# Comparing minibinder variants against a DUF2513 protein

The target is a DUF2513 domain-containing protein from Sphingobacterium.

Target sequence: MKLDIELCRLILQKIEKEGGVNGLTWMPKIEGYPDDFVMYQQKKLMEAGYLQVKAFSGGRSRVDISFSGHGFLKQMLDDTIWGKTKEIAKKGGMSLTFETVKAIIPVAINSIINQMNNL

Starting binder sequence: SELEEDKRVFEAYAEMARNFNAFSSLGDLVEALRTLERELEELEGEEGPEARRRKRMLEFEKGFLIEEYQRKAAAQ

Folding the sequences together gives this model.
Amino acid sequence: MKLDIELCRLILQKIEKEGGVNGLTWMPKIEGYPDDFVMYQQKKLMEAGYLQVKAFSGGRSRVDISFSGHGFLKQMLDDTIWGKTKEIAKKGGMSLTFETVKAIIPVAINSIINQMNNL
Amino acid sequence: SELEEDKRVFEAYAEMARNFNAFSSLGDLVEALRTLERELEELEGEEGPEARRRKRMLEFEKGFLIEEYQRKAAAQ
């Protein structure tokens, strides 16, 4: 199974919206994607350190977004940054992985800033 | 089947929880089981496919927590 960064983005969005309420659910149900494929992406997000399982503290464990995962998600949620990131990766012939996206996002931000300054 | 799909989904969650040392103490596992049983009681009498799936997922989690308790207790 392949890493799908767009699906990783959707997963993080859904966990952020829903995951803080009941704690132990889930892998979100994402329309159009098989559950096994979604779970594979969650495993990769966990391995990258963007998802964590919270330790029990008088309660049940849950899957939650890590501090670094929130930072990553915020950059990816900005449509302008994300659109520029994908454009740069495509022009450079790069696959979208956690490492390539992390390396490109600062370049994408600088490109957007330079465009704003070049009226 | 629906049951088999839900079991595969849960086993992936359980693998992540196990791999990242999510559980800390025997006491925490007992408390987790208590809160899980309370949630099952709240779902008692609820019907429909969503309620059935939720109950099934909670039963899988219960089995996982019991197994984790037994493993941790045996390691001590």
């Amino acid at each position: 199974m392949k890493l799908d960064i767009e699906l990783c983005r959707l997963i993080l969005q859904k966990i952020e919206k829903e995951g803080g309420v009941n704690g132990l659910t889930w892998m979100p149900k994402i329309e159009g994607y098989p559950d096994d494929f979604v779970m594979y992406q969650q495993k990769k997000l966990m391995e990258a350190g963007y998802l964590q399982v919270k330790a029990f503290s008088g309660g049940r464990s849950r899957v939650d977004i890590s501090f670094s995962g929130h930072g990553f998600l915020k950059q990816m949620l900005d449509d302008t940054i994300w659109g520029k990131t994908k454009e740069i990766a495509k022009k450079g012939g790069m696959s979208l992985t956690f490492e390539t996206v992390k390396a490109i996002i600062p370049v994408a931000i600088n490109s957007i800033i330079n465009q704003m300054n070049n009226l | 089947s629906e049951l088999e799909e839900d079991k595969r989904v849960f086993e992936a969650y359980a693998e992540m929880a196990r791999n990242f040392n999510a559980f800390s103490s025997l006491g925490d596992l007992v408390e987790a089981l208590r809160t899980l049983e309370r949630e099952l009681e709240e779902l008692e009498g609820e019907e429909g496919p969503e309620a059935r799936r939720r109950k099934r997922m909670l039963e899988f989690e219960k089995g996982f927590l019991i197994e984790e308790y037994q493993r941790k207790a045996a390691a001590q």

All structures and binding effects described here are computed predictions rather than measurements.

## Candidate 1

Q: What does T35A+E61F do to the starting design?

A: The pair is expected to hurt. It removes a hydroxyl from binder helix 2 and replaces an acid in helix 3 with an aromatic ring. Neither design has a reliable placement on the target, so contacts cannot explain the difference. The starting design remains the current lead.

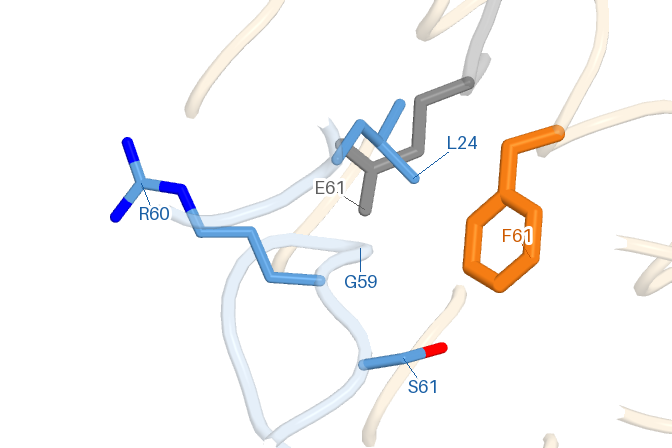
E61F is shown with target Leu24, Gly59, Arg60 and Ser61, with the old side chain in gray, the new one in orange and target residues in blue. In every panel, a dashed line is a polar contact in that particular model; the text counts only contacts that most of the models share.

## Candidate 2

Q: How does D28V+T35E compare with the current lead?

A: These mutations are expected to hurt and are dropped. Together they move a negative charge along binder helix 2 and leave a branched hydrophobic group at position 28. The binding mode stays uncertain, leaving no contacts to interpret.

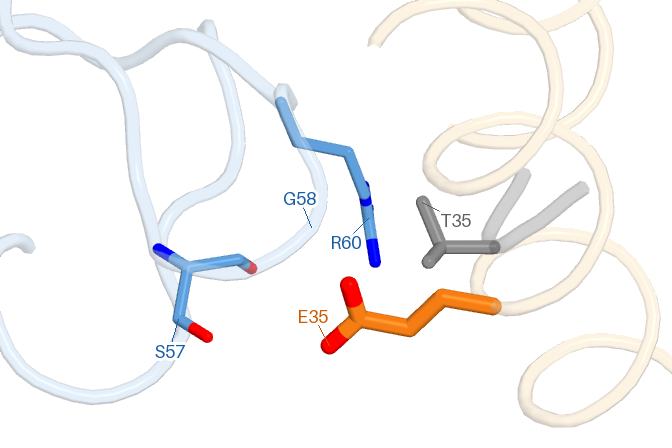
T35E appears with target Ser57, Gly58 and Arg60.

## Candidate 3

Q: What follows from D28F+T35L+E39D, all in binder helix 2?

A: The combination is expected to hurt, so the current lead stays. Two polar side chains become hydrophobic, and the acid at position 39 shortens by one carbon. The added nonpolar surface brings no dependable docking, and the cause of the decline is unclear.

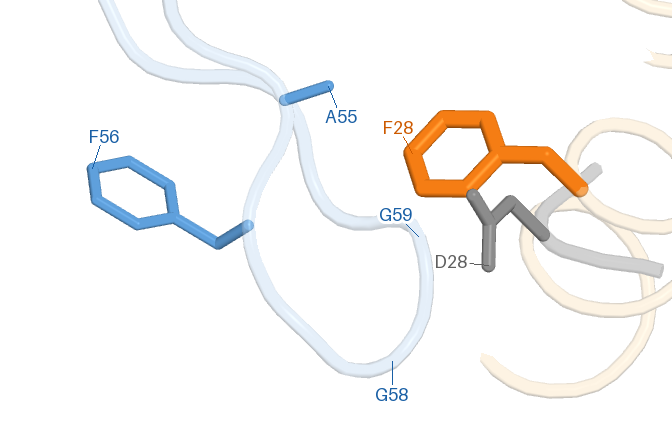
D28F is drawn with target Ala55, Phe56, Gly58 and Gly59.

## Candidate 4

Q: How does the binder fare with L36M+E39F+R54A?

A: This set is expected to hurt and is not kept. Binder helix 2 gains a flexible methionine and trades an acid for a ring, while helix 3 loses a positive charge. With no trustworthy complex before or after, the effect cannot be traced to an interaction.

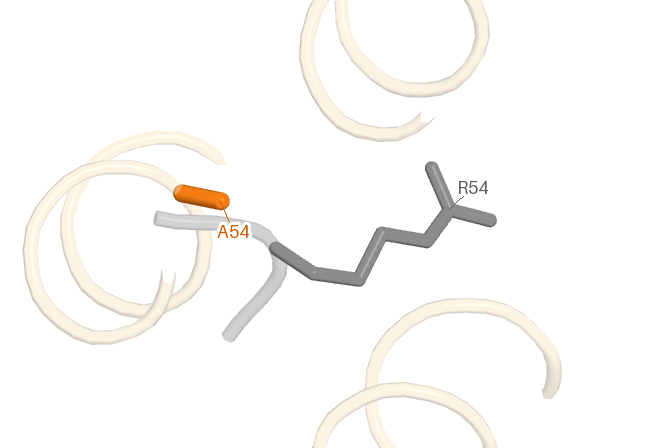
R54A is shown with the old binder laid onto the new pose and no target residue near enough to draw.

## Candidate 5

Q: What is the effect of E39R+L58A?

A: It is expected to hurt, leaving the current lead in place. One mutation reverses a charge on binder helix 2, and the other trims a leucine on helix 3 to a methyl group. Either could disturb the binder's own fold, but the unresolved interface supplies no explanation.

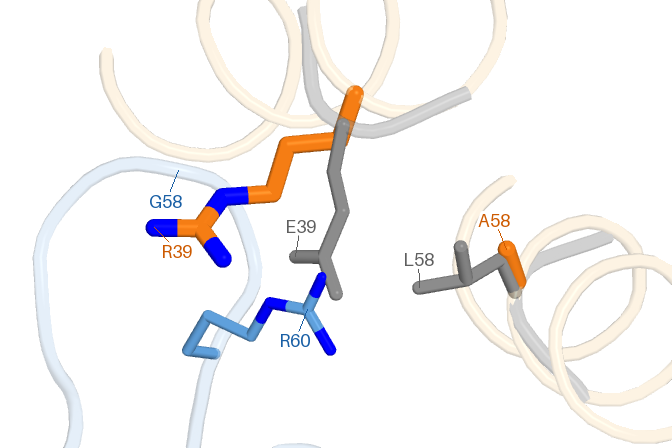
E39R+L58A appears with target Gly58 and Arg60, with the old binder overlaid on the new pose.

## Candidate 6

Q: Does F20V+E39L help or hurt?

A: The two mutations are expected to hurt, and neither is retained. A large ring on binder helix 1 gives way to valine, which is smaller and less suited to helices, while helix 2 loses an acid. The binder's position remains too uncertain to say which change matters.

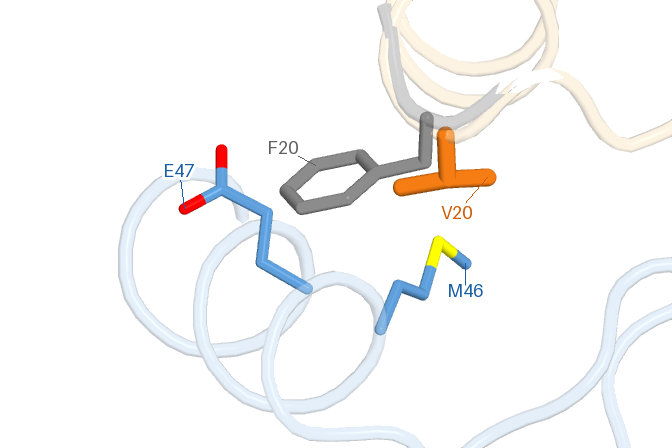
F20V is drawn with target Met46 and Glu47, with the old binder superimposed on the new pose.

## Candidate 7

Q: Where does F20L+R54A stand against the current lead?

A: It is expected to hurt and is set aside. Leucine keeps position 20 of binder helix 1 hydrophobic but lacks the flat aromatic face, and alanine removes a long basic side chain from helix 3. There are no reliable contacts to account for the result.

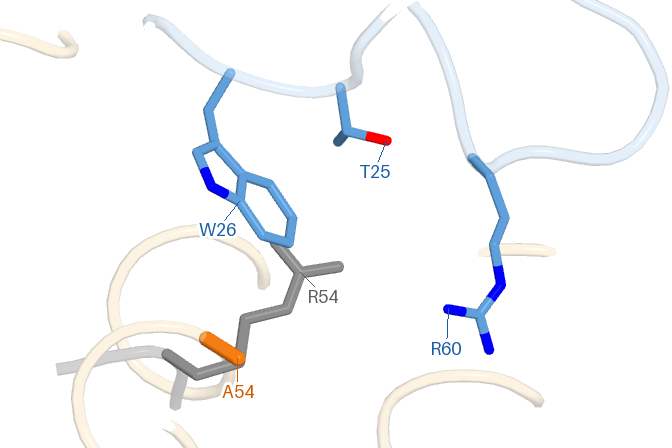
R54A is shown with target Thr25, Trp26 and Arg60.

## Candidate 8

Q: What happens with A32L+R53K?

A: This pair is expected to hurt, so the starting design is still the current lead. A32L adds bulk to binder helix 2, while R53K preserves a positive charge on helix 3. Neither design docks convincingly, which leaves the reason open.

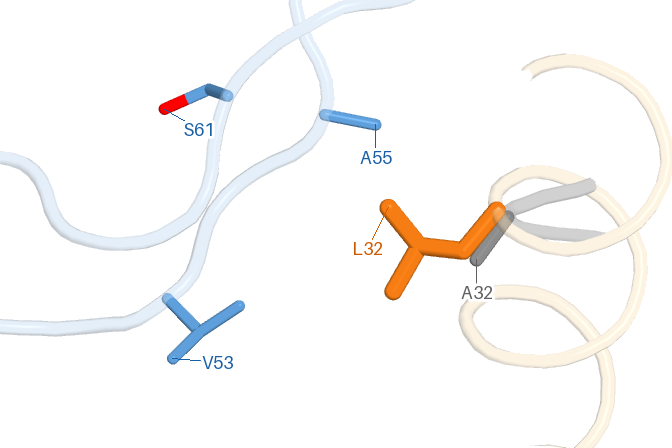
A32L appears with target Val53, Ala55 and Ser61, with the old binder laid onto the new pose.

## Candidate 9

Q: How does A12I+A22F+L36S change the prediction?

A: The trio is expected to help greatly, and all three mutations carry forward into the current lead. A binder that had no reliable placement now has a defined interface.

On binder helix 1, Ile12 packs against target Asp36, Met39, Tyr40 and Lys43. In the following loop, binder Phe22 rests against target Met46, Val53, Ser61 and Val63 and makes a backbone hydrogen bond to Ser61. On helix 2, binder Ser36 hydrogen-bonds to target Arg60.

A reasonable inference is that isoleucine and phenylalanine cover nonpolar surfaces that alanine is too short to reach, while serine offers arginine a polar partner that the leucine side chain cannot. Because the mutations arrive together, none can take the credit alone.

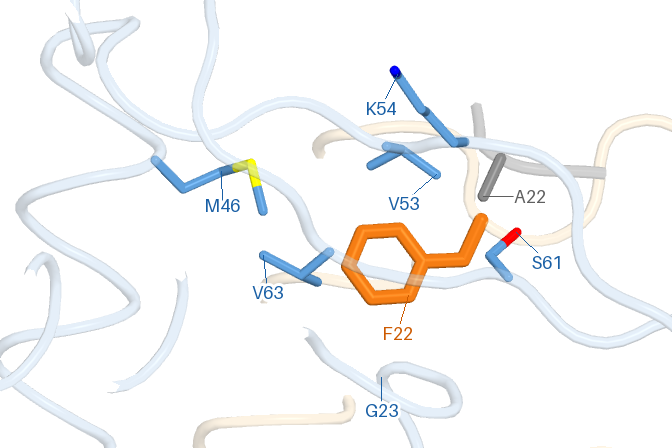
A22F is shown with target Gly23, Met46, Val53, Lys54, Ser61 and Val63.

## Candidate 10

Q: What does A32L+R54Q do to this lead?

A: It is expected to hurt badly and is discarded. In the current lead, Ala32 on binder helix 2 lies against target Gly59 and shares a backbone-to-backbone hydrogen bond with target Gly58. Arg54 on binder helix 3 sits near the like charge of target Arg60. Neither replacement keeps a steady target contact.

The losses spread: binder Glu5 and Phe22 lose their hydrogen bonds to target Asp35 and Ser61, respectively, and binder Met16 comes away from target Met39. Leucine may be too bulky for the close approach to the glycines, outweighing any relief of charge repulsion, although R54Q could also contribute.

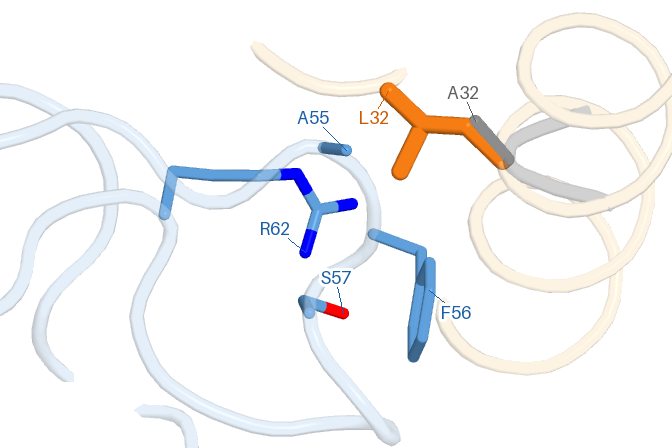
A32L is drawn with target Ala55, Phe56, Ser57 and Arg62, with the old binder overlaid on the new pose.

## Candidate 11

Q: How does F10V+D28Q fare?

A: The pair is expected to help, and both mutations join the current lead. On binder helix 1, Phe10 has no consistent target contact, whereas Val10 packs against target Leu24. On helix 2, binder Asp28 only grazes target Gly59, whereas Gln28 rests against it and hydrogen-bonds to its backbone. Elsewhere, binder Glu5 gains packing with target Pro34, and binder Leu58 with target Thr25.

Glutamine is longer than aspartate and can donate as well as accept hydrogen bonds, which may suit an exposed loop backbone. The smaller valine may let helix 1 settle more closely. Their separate contributions are unknown.

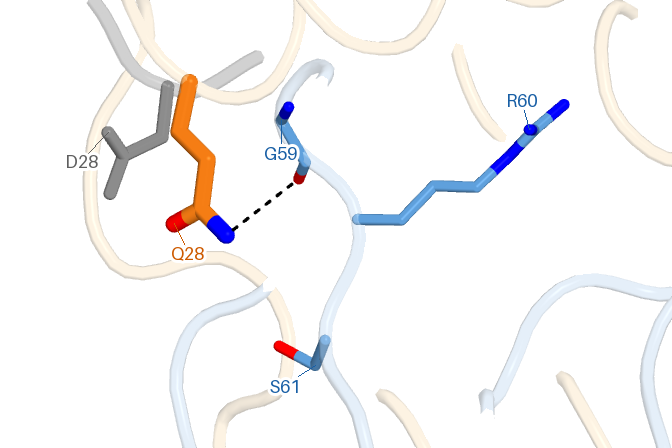
D28Q appears with target Gly59, Arg60 and Ser61.

## Candidate 12

Q: What comes of Y13T+R54V?

A: These mutations are expected to hurt severely, and the current lead is unchanged. Tyr13 on binder helix 1 covers target Gly23 and Leu24, while Arg54 on helix 3 only brushes target Thr25 and Trp26. The variant has no dependable placement. Threonine probably cannot replace the broad ring against this loop, and both new residues branch near the backbone, which tends to destabilize helices.

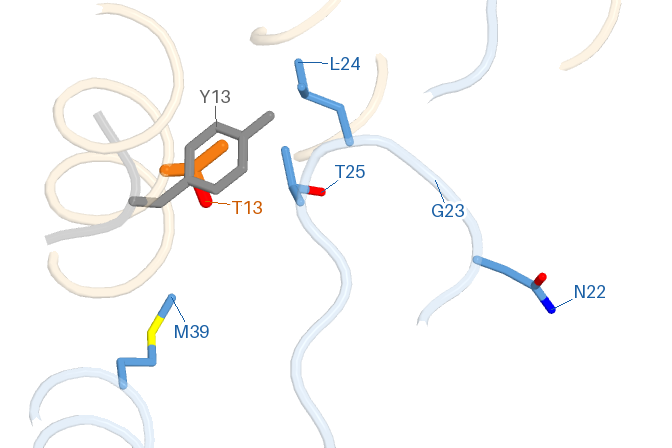
Y13T is shown with target Asn22, Gly23, Leu24, Thr25 and Met39.

## Candidate 13

Q: What is predicted for R8H+Y13H, both in binder helix 1?

A: The two histidines are expected to hurt greatly and are not adopted. In the current lead, binder Arg8 packs against target Asp36, and binder Tyr13 against target Gly23 and Leu24. After mutation the docking becomes uncertain. Histidine is shorter than arginine and usually neutral, and it is smaller and more polar than tyrosine, so it may be a poor substitute at either site.

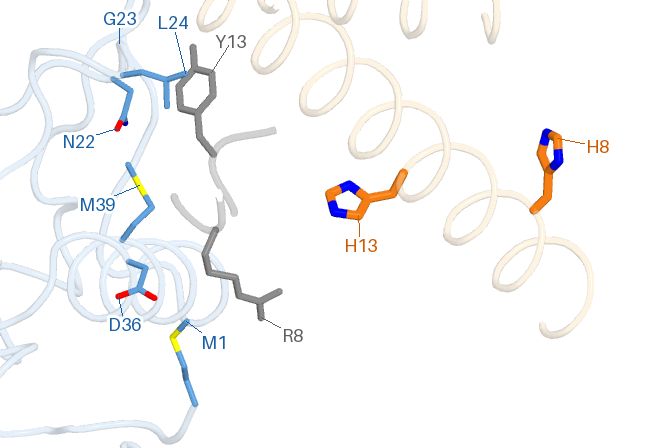
R8H+Y13H is drawn with target Met1, Asn22, Gly23, Leu24, Asp36 and Met39, with the variant laid onto the earlier design's pose.

## Candidate 14

Q: How does the binder respond to E15N+E61P?

A: This change is expected to hurt badly, so the current lead stands. Glu15 on binder helix 1 forms a salt bridge with target Lys43. Glu61 on helix 3 forms one with target Arg60 and also touches target Leu24. The variant lacks both charges and no longer docks reliably. Lost charge pairing is a plausible cause, as is distortion of helix 3 by proline, which has no backbone amide hydrogen to donate.

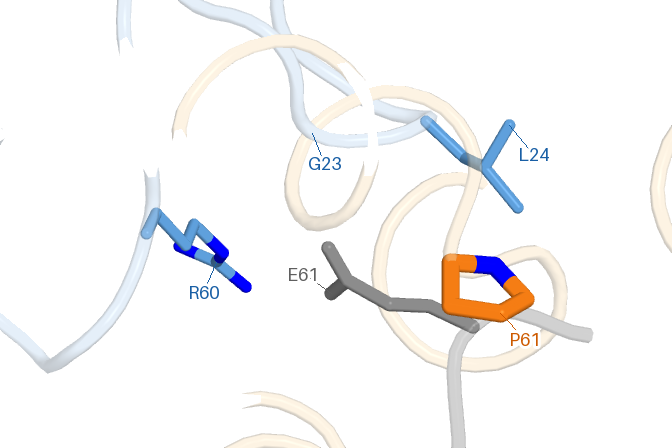
E61P appears with target Gly23, Leu24 and Arg60, with the variant overlaid on the earlier design's pose.

## Candidate 15

Q: What does R54T+F60Y do in binder helix 3?

A: It is expected to hurt by a wide margin and is dropped. Binder Arg54 makes only glancing contact with target Thr25 and Trp26, as does binder Phe60 with target Leu24, yet the variant loses its defined binding mode. Such light contacts do not explain so large an effect. The mutations might instead disturb the binder's own helix or packing.

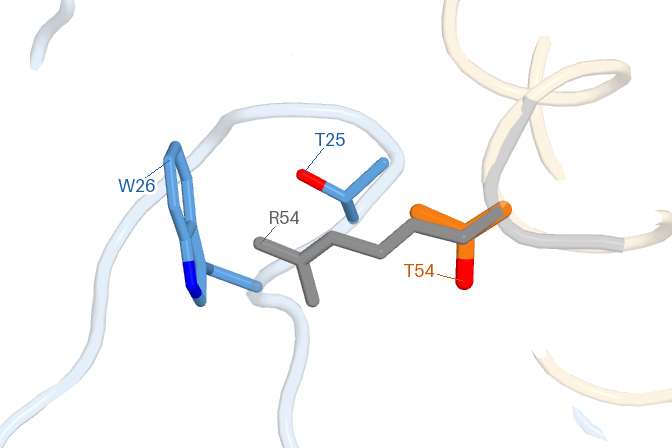
R54T is shown with target Thr25 and Trp26, with the variant superimposed on the earlier design's pose.

## Candidate 16

Q: How does V9N+F22Q compare with the current lead?

A: Together they are expected to hurt severely, and neither is kept. Val9 on binder helix 1 sits against target Met27, Asp35 and Asp36, while the binder's loop residue Phe22 meets target Met46, Val53, Ser61 and Val63. With amides at both positions, no credible complex emerges. Burying polar groups without hydrogen-bond partners is costly, which may explain the result.

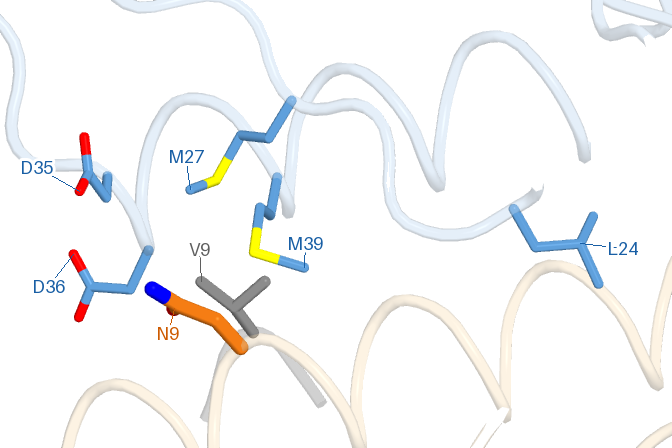
V9N is drawn with target Leu24, Met27, Asp35, Asp36 and Met39.

## Candidate 17

Q: What is the outcome of F22M+L58M?

A: The methionines are expected to hurt greatly, leaving the current lead as it is. They replace binder Phe22, which reaches from the loop to the patch around target Met46, Val53 and Val63, and binder Leu58, which packs from helix 3 against target Thr25. Both sites stay nonpolar, yet the placement becomes unreliable. This suggests that shape or rigidity matters at one or both, beyond hydrophobicity alone.

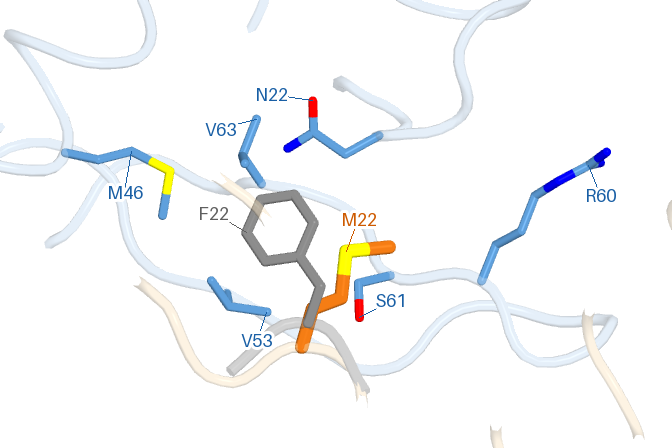
F22M appears with target Asn22, Met46, Val53, Arg60, Ser61 and Val63, with the variant laid onto the earlier design's pose.

## Candidate 18

Q: Does M16E+E61I help or hurt?

A: It is expected to hurt badly and is not carried forward. Met16 on binder helix 1 nestles among target Met39, Lys43 and Met46, while Glu61 on helix 3 touches target Leu24 and pairs with target Arg60. The variant cannot be placed with confidence. A charge between two target methionines is probably unfavorable even with a lysine nearby, and isoleucine cannot maintain the salt bridge.

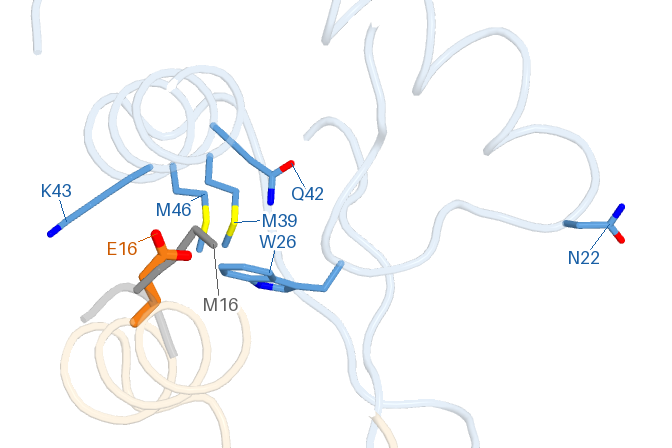
M16E is shown with target Asn22, Trp26, Met39, Gln42, Lys43 and Met46.

## Candidate 19

Q: What happens with F22S+E39Y+E61Y?

A: The combination is expected to hurt severely, and the current lead is retained. It removes the ring of binder loop residue Phe22 from the target's hydrophobic patch, along with the salt bridges that binder Glu39 on helix 2 and Glu61 on helix 3 make to target Arg60. The binder shifts, and none of the new residues holds a steady target contact.

Binder Glu5 also leaves target Pro34, binder Phe20 leaves target Glu47, and binder Gln28 loses its hydrogen bond to target Gly59. Removing nonpolar and charged anchors together probably leaves too little to hold the original orientation.

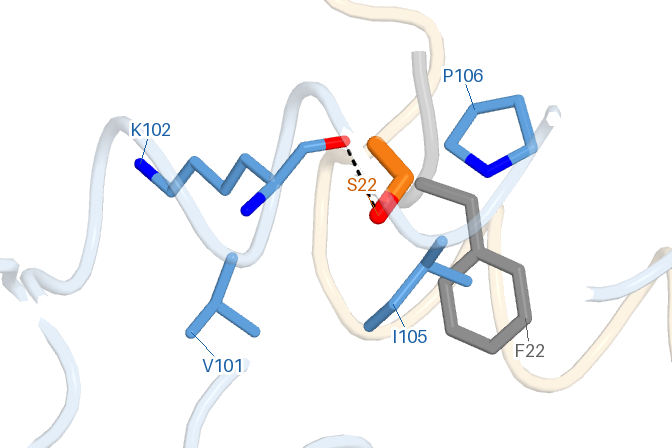
F22S is drawn with target Val101, Lys102, Ile105 and Pro106, with the old binder overlaid on the new pose.

## What the predictions favor

The best design overall is candidate 11, which carries F10V+A12I+A22F+D28Q+L36S. It is predicted to be far better than the starting design, and its interface is modelled with confidence.

Final binder sequence: SELEEDKRVVEIYAEMARNFNFFSSLGQLVEALRTSERELEELEGEEGPEARRRKRMLEFEKGFLIEEYQRKAAAQ

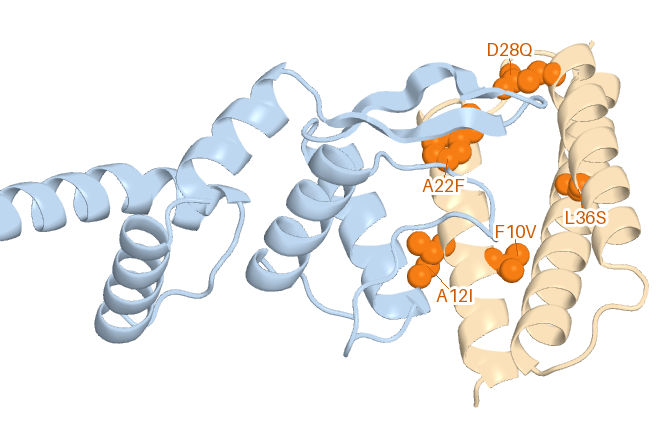
The whole final complex is shown with the target in pale blue, the binder in pale orange and the side chains that differ from the start as orange spheres.

The predictions favor a largely nonpolar face on binder helix 1. Binder Ile12, Met16 and Phe20 follow the target helix bearing Met39, Tyr40, Lys43 and Met46, with binder Glu15 adding a salt bridge to target Lys43. Binder Val9 meets target Met27, while binder Val10 and the aromatic Tyr13 cover target Leu24. In the binder's loop, position 22 appears best served by phenylalanine against target Met46, Val53 and Val63.

Around target Gly58, Gly59 and Arg60, the predictions favor close approach and polar partners. The binder offers a small Ala32, hydrogen bonds from Gln28 and Thr35 to the target backbone, and the acids Glu39 and Glu61 for the arginine. Binder Ser36 is retained, although its hydrogen bond to that arginine is not seen in the final complex.

Every candidate changes several residues, so preferences at single positions remain inferences. With that limit, the predictions argue against bulk at binder position 32, polar replacements at 9, 16 and 22, smaller side chains at 13, loss of the ring at 22, and removal of the acids at 15, 39 and 61. They also favor keeping proline out of helix 3 and treating its lightly contacting residues, Arg54 and Phe60, with caution.